# A nanobody interface with a DUF1292 protein

A phenylalanine on a helix of the DUF1292 domain-containing protein from Enterococcus cecorum presents its ring to the CDR2 of a designed nanobody. All structures and binding outcomes described here are computed predictions, not measurements.

Target sequence: MMKMIEVFIKLVNDEIKDQTILKIYDHTGDLYRYTFDGKYKAFYDESDEELGGDFEISNKFLNYEAELIEPIPKEYQLRLYEEDDLSYVVRSSYNSDFNYDLGSKMELCEFTTKFTQEEIDNDGFLKFVEKHGIKEEVEENETD

Starting nanobody: EVQLVESGGGLVQAGGSLRLSCVASGIKFPPGVTAWYRQPPGNERDWVATIWREYSEEADSVKGRFTVSRDNAKNTLYLQMNSLEPEDTATYYCWDPRYNIWGQGTLVTVSS

Modelled complex:
Amino acid sequence: MMKMIEVFIKLVNDEIKDQTILKIYDHTGDLYRYTFDGKYKAFYDESDEELGGDFEISNKFLNYEAELIEPIPKEYQLRLYEEDDLSYVVRSSYNSDFNYDLGSKMELCEFTTKFTQEEIDNDGFLKFVEKHGIKEEVEENETD
Amino acid sequence: EVQLVESGGGLVQAGGSLRLSCVASGIKFPPGVTAWYRQPPGNERDWVATIWREYSEEADSVKGRFTVSRDNAKNTLYLQMNSLEPEDTATYYCWDPRYNIWGQGTLVTVSS
Repeated sequence: MMKMIEVFIKLVNDEIKDQTILKIYDHTGDLYRYTFDGKYKAFYDESDEELGGDFEISNKFLNYEAELIEPIPKEYQLRLYEEDDLSYVVRSSYNSDFNYDLGSKMELCEFTTKFTQEEIDNDGFLKFVEKHGIKEEVEENETD
Repeated sequence: EVQLVESGGGLVQAGGSLRLSCVASGIKFPPGVTAWYRQPPGNERDWVATIWREYSEEADSVKGRFTVSRDNAKNTLYLQMNSLEPEDTATYYCWDPRYNIWGQGTLVTVSS
């Protein structure tokens, strides 16, 4: 948890990612939620009201507890064969060298089947499968 | 059981050519995804090329100079390396994700 003054310092320094969630807790414990719009470089609530509309800028407000929650990057699963549930690309976390295999999209403690676009773009084999195989988006709000 | 054996490495002058081979041996010999990786001295393995079905791709650093191909009748994967540069010096490995196996590697040394 940080204070609202620290949020403004990050804002001035251009350190807040687009779609970052800001939670503000006032002194009574009430929660206010905003989303950062990177285009306008401002926070908006669900009613599209900008942050400054709800609060007076004061010593009390600047000392409210706040939380910045960065967006979770979208993740994808890659497979080589359409309609083959055992052809997903699996990365083993056990061996630090090259560890890809083909298998089920269900993750086990030693295997990873979900990749960010950055990971795919930086791996020649994953890019190959993205280009010639099948890329599937993992639902953001799925319960595991 | 299933093994991959690389061959064709050696010492070559810059600008020269080599063709590497990877022969699969064992119980089964299916056509699948196969890739070439290389490990420069003291560095991590880097992806070089992958072939699957009618598709092949080579890493940007070797595109236009290296070509991956496969002879299904001989169960052999090839890497044709042309216009070799000293930066291509590495141990070259073939890899098959279906069996999660690597070959022992073949050393390519490119002298300037």

Numbering is sequential along each chain and follows no antibody scheme. That phenylalanine, F128, shares the target's helical surface with G124, F125, K131 and H132. Nearby lie a target loop bearing L80 and Y81 and a strand bearing Y100, D101 and L102. Each design is made from, and compared with, the best so far, called the incumbent.

## The CDRs across the hydrophobic surface

The first design combines V33I, W95E and N100V, and its predicted affinity is about unchanged. In CDR1, I33 keeps the target's L80 and F125 and also reaches F128. In CDR3, W95 lay against target Y100 and F125, whereas E95 only grazes Y100, and V100 loosens the contact with D101. Gains and losses may cancel, and the starting nanobody remains the incumbent.

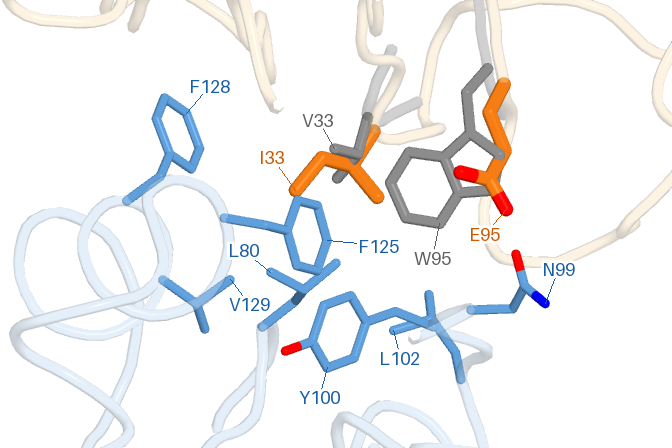
V33I and W95E near target L80, Y100, F125 and F128, with old side chains gray, new ones orange and target residues blue. In every panel, a dashed line is a polar contact in that particular model; the discussion ignores those that don't recur across predictions.

With R53Y, Y55T and E57Y in CDR2, predicted affinity is far lower. R53 rested on the target's Y81 and Y55 on its F128 and H132, while E57 formed a salt bridge with K131 and a hydrogen bond to H132. The variant cannot be placed reliably, so loss of the charge pair is only one possible cause.

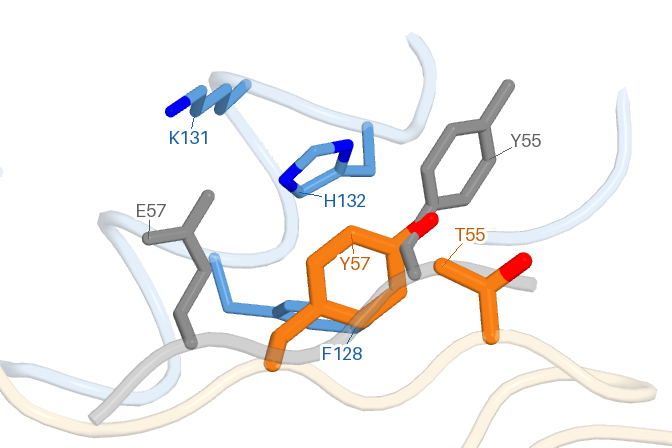
E57Y and Y55T beside target F128, K131 and H132.

The design carrying T50V, W52V and P97L comes out far behind in the prediction. In the incumbent, T50 meets the target's F125 and F128, P97 meets its L102, and W52 spans L80, Y81, F128 and H132, hydrogen bonding to Y81. Valine probably cannot fill the tryptophan's space, although no dependable complex emerges to confirm this.

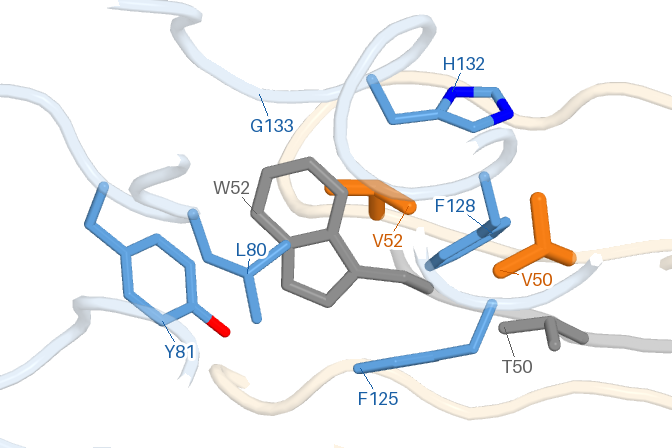
W52V and T50V among target L80, Y81, F125, F128 and H132.

V33E, W52Y and P97N together also give a far lower predicted affinity. The binding arrangement is uncertain, but glutamate would bring a charge to the target's L80 and F125, and asparagine a polar amide to its L102. Burying such groups without partners is generally costly, and the smaller ring at binder position 52 may contribute too.

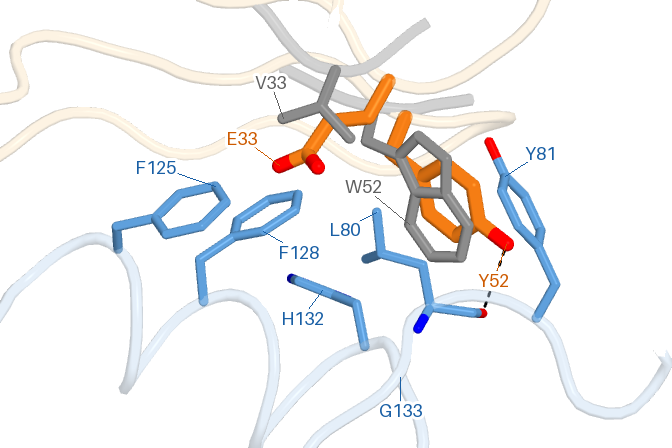
W52Y and V33E with target L80, Y81, F125 and F128.

P97V alone comes out ahead in the prediction and is carried forward. Where proline touched only the target's L102, valine also reaches D101 and F125, plausibly seating CDR3 against strand and helix at once. Elsewhere, the binder's W52 gains contact with target G133, and its N100 forms a hydrogen bond to target N99.

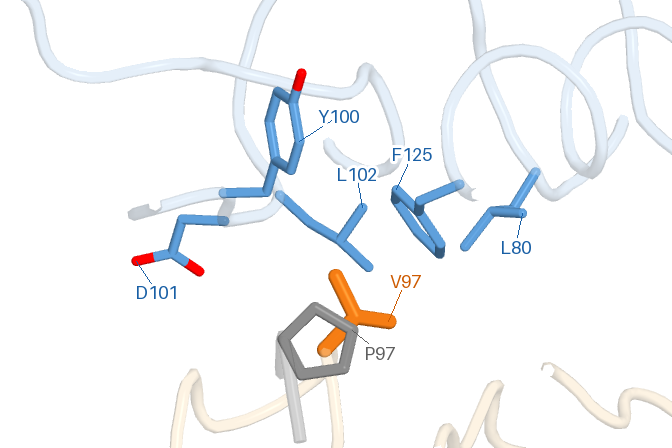
P97V beside target D101, L102 and F125.

## CDR2 and its neighbours along the helix

Adding Y55I, S56I and N100T lowers predicted affinity. I55 retains the target's F128 and H132, but I56 gives up serine's faint touch on F128. In CDR3, T100 lies against target N99 without asparagine's hydrogen bond or its contact with D101. The binder's P31 also loses a backbone hydrogen bond to target Y81, so the cost may be spread across the interface.

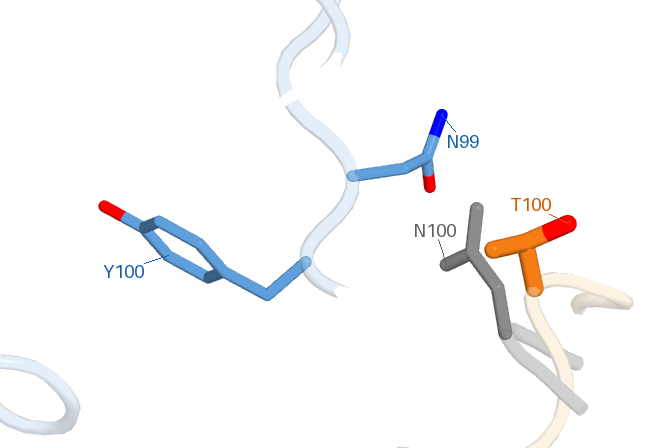
N100T near target N99 and Y100, with the old binder laid onto the new pose.

Predicted affinity falls far below the incumbent's with T50L, W52V and V97Y. No trustworthy pose results. The substitutions shrink the side chain lying between the target's Y81 and H132 while enlarging those beside its F125, which could leave a hollow in one place and crowding in another.

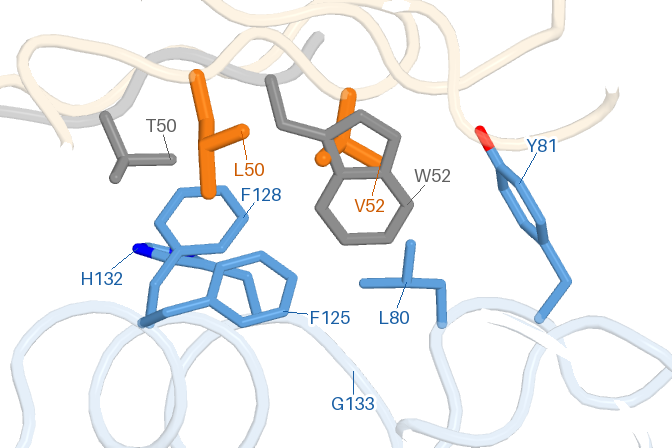
W52V and T50L with target Y81, F125, F128 and H132.

Y55H on its own draws level in the prediction and is not retained. Like tyrosine, histidine lies against the target's F128 and H132. It adds a hydrogen bond to H132, while the bond from binder N100 to target N99 disappears. A smaller, more polar ring appears adequate here.

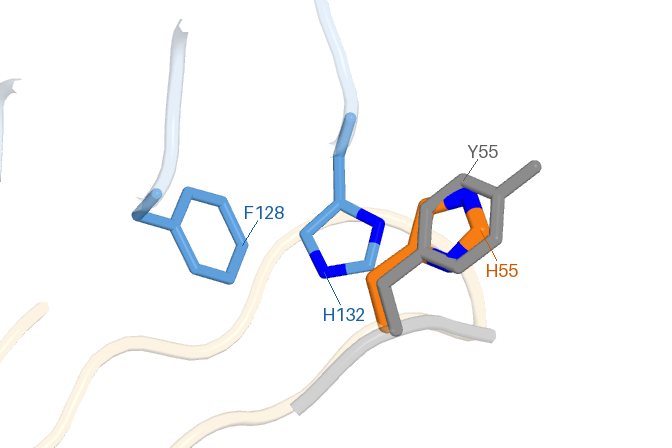
Y55H against target F128 and H132.

The combination of P31T, V33T and I51F comes out far behind in the prediction. Previously, the backbone of P31 bonded to the target's Y81, V33 sat against its L80 and F125, and I51 skimmed F128. A hydroxyl in a nonpolar patch or reshaped binder loops could be responsible, but without a credible pose the cause stays open.

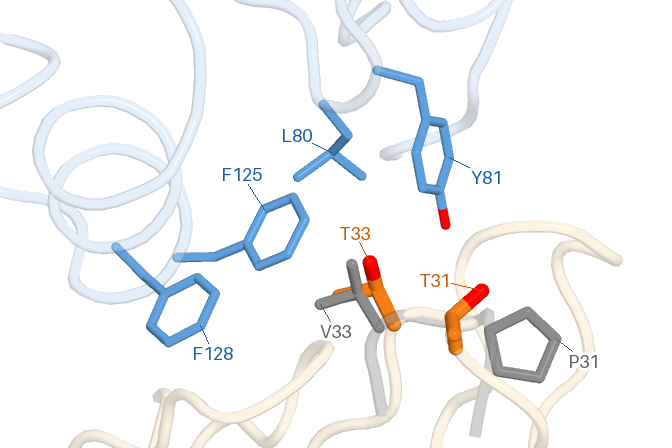
V33T and P31T near target L80, Y81 and F125.

For Y55F, S56Y and E57K, predicted affinity is far lower. The nanobody finds no settled position on the target. Lysine would replace the salt bridge to target K131 with facing positive charges, a plausible penalty, though the added bulk at binder position 56, beside target F128, may matter as well.

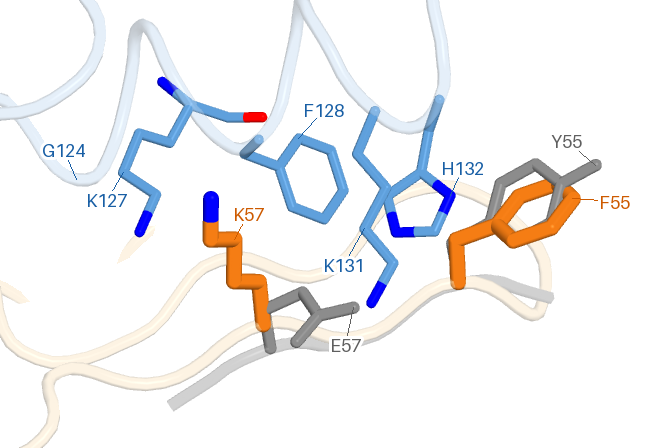
E57K and Y55F near target F128, K131 and H132, with the variant laid onto the earlier design's pose.

The single substitution T50M leaves predicted affinity about where it was, and the incumbent stands. Methionine keeps threonine's contacts with the target's F125 and F128 and extends to G124. Meanwhile, target F128 gains the binder's V33 and loses its Y55, suggesting that packing is redistributed without net benefit.

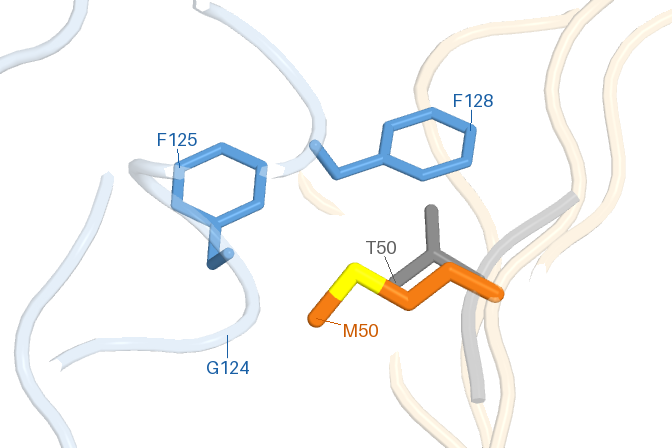
T50M beside target G124, F125 and F128.

With V33A, W52M and E57D, predicted affinity is higher, and this design becomes the incumbent. M52 covers the target's L80, Y81, F128 and H132 as tryptophan did, giving up G133. D57 preserves the salt bridge to K131 and the hydrogen bond to H132, while A33 keeps F125 but releases L80. The binder also gains a salt bridge from R53 to target E83, a backbone hydrogen bond from G32 to Y81, and contact from W47 to F128. Smaller side chains may let the surfaces settle together, but no single substitution can be credited.

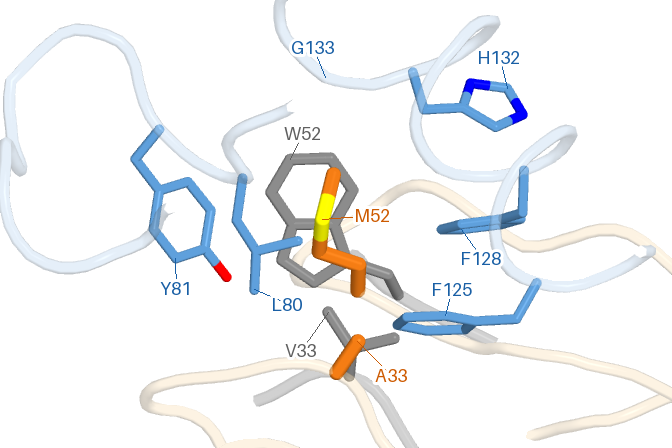
W52M and V33A among target L80, Y81, F125, F128 and H132.

P30E, P31G and T50M come out ahead in the prediction, and all are carried forward. The contacts do not explain the gain. Binder position 30 still has no stable partner, position 31 still only brushes target Y81, and M50 meets the same phenylalanines as threonine. Some contacts even vanish, including the bond from binder G32 to target Y81. Since T50M was neutral earlier, a change in CDR1 flexibility is conceivable, but the surrounding residues now differ too.

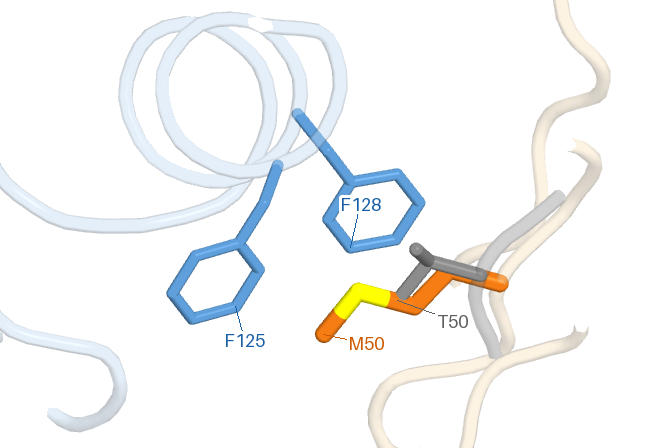
T50M against target F125 and F128.

M50L, made alone, gives a far lower predicted affinity. Methionine lay against the target's F125 and F128, whereas leucine yields no reliable complex. Hydrophobicity is therefore not a sufficient guide. The space by these rings may admit a small threonine or a slender, flexible methionine, yet exclude leucine's forked end.

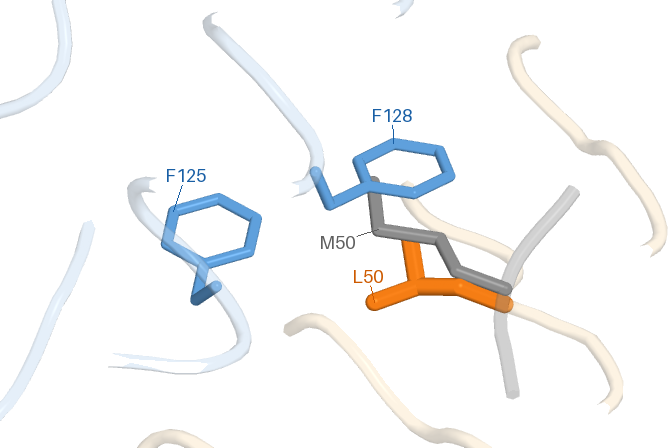
M50L beside target F125 and F128.

## CDR3 and the target's loop and strand

The design with R53H, Y55W and V97Y falls far behind in the prediction. H53 stays on the target's Y81 but lacks arginine's salt bridge to E83, and W55 still meets H132. Y97 keeps target L102 while exchanging F125 for L80. The binder's W95 also loses target Y100, and its R98 loses a salt bridge to D84. The lost charge pairs and a crowded CDR3 are both plausible causes.

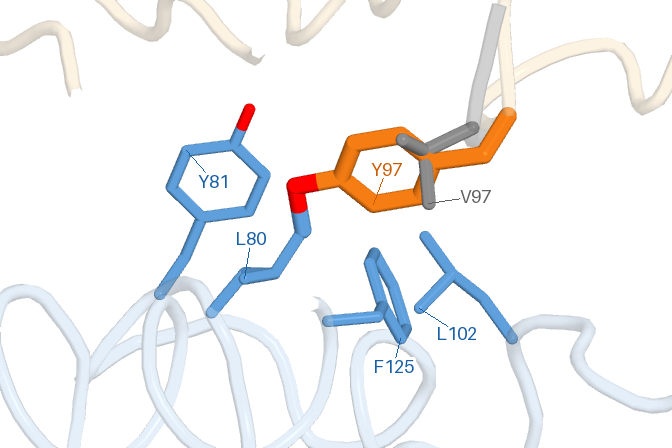
V97Y among target L80, Y81, L102 and F125.

Introducing M50Y, R98H and N100R lowers predicted affinity greatly. In the incumbent, R98 pairs with the target's D84, bonds to the backbone of L86 and leans on L102, while N100 hydrogen bonds to target D101 and the Y100 backbone. The variant has no convincing pose. It may disrupt this polar network, and tyrosine may be too bulky beside target F125 and F128.

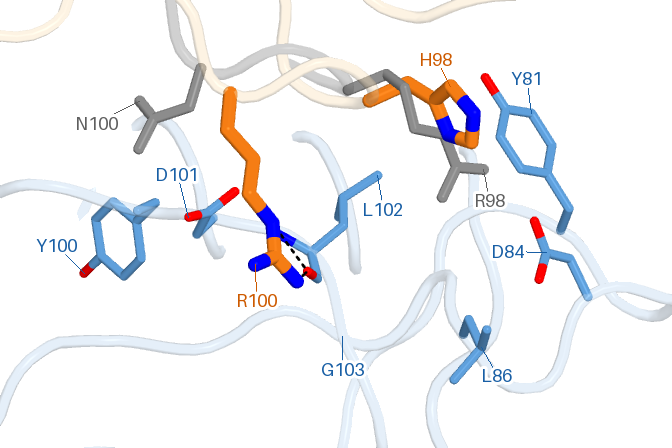
R98H and N100R near target D84, L86, Y100, D101 and L102.

## Around the target's H132

Y55F makes no appreciable difference to predicted affinity, so tyrosine stays. Either ring rests on the target's H132, which suggests that the hydroxyl contributes little.

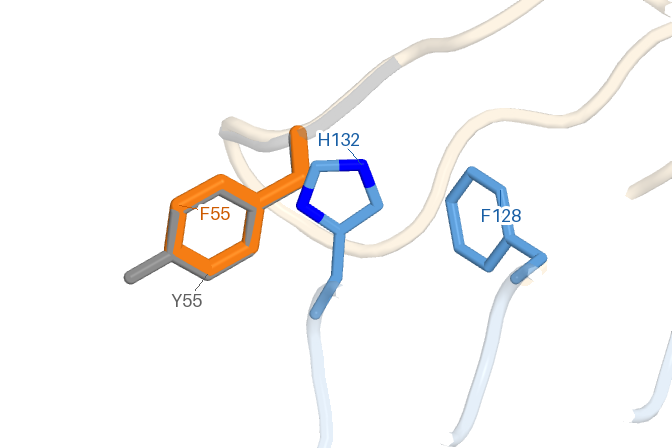
Y55F beside target F128 and H132.

Together, G31I, M52F and D57S come out behind in the prediction. I31, like glycine, hardly reaches the target's Y81, and F52 keeps its L80, Y81 and F128 but loses H132. S57 still touches target F128, but forms neither the salt bridge to K131 nor the hydrogen bond to H132. A weaker hold on the helix is a reasonable inference, though the substitutions are not separated.

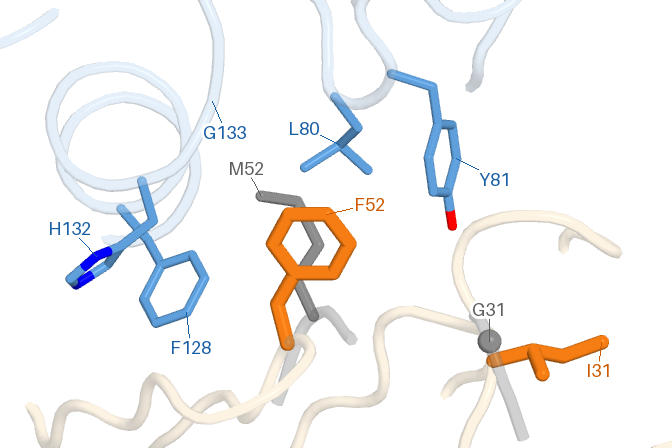
M52F and G31I with target L80, Y81, F128 and H132.

## The interface as a whole

The best design overall carries P30E, P31G, V33A, T50M, W52M, E57D and P97V. Its predicted affinity is far higher than the starting nanobody's, and its interface is modelled with moderate confidence.

Final nanobody: EVQLVESGGGLVQAGGSLRLSCVASGIKFEGGATAWYRQPPGNERDWVAMIMREYSDEADSVKGRFTVSRDNAKNTLYLQMNSLEPEDTATYYCWDVRYNIWGQGTLVTVSS

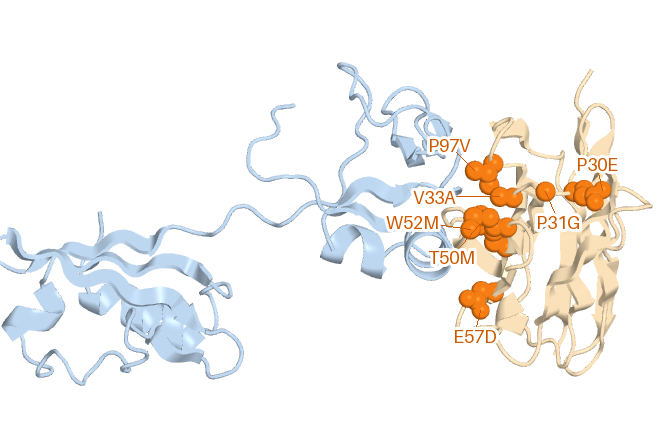
The final complex, with the target pale blue, the binder pale orange and side chains that differ from the start as orange spheres.

The predictions favor a closely fitted hydrophobic centre over the target's F125 and F128, supplied by the binder's W47, M50, M52, W95 and V97, with framework Y37 and W102 covering target F98. Valine at binder position 97 is the only gain isolated by a single substitution. Position 50 accepts methionine or threonine, and methionine at 52 does well alongside alanine at 33 and aspartate at 57. Position 55 tolerates tyrosine, histidine or phenylalanine.

Around this centre, the favored binder complements the target's charges, with an acid at 57 for target K131 and arginines at 53 and 98 for target E83 and D84. Asparagine at 100 hydrogen bonds to the target's strand. The clearest thing to avoid is leucine at binder position 50. On the weaker evidence of combined substitutions, the predictions also disfavor valine at 52, tyrosine at 97, polar side chains at 33, and removal of the salt bridges that border the hydrophobic centre.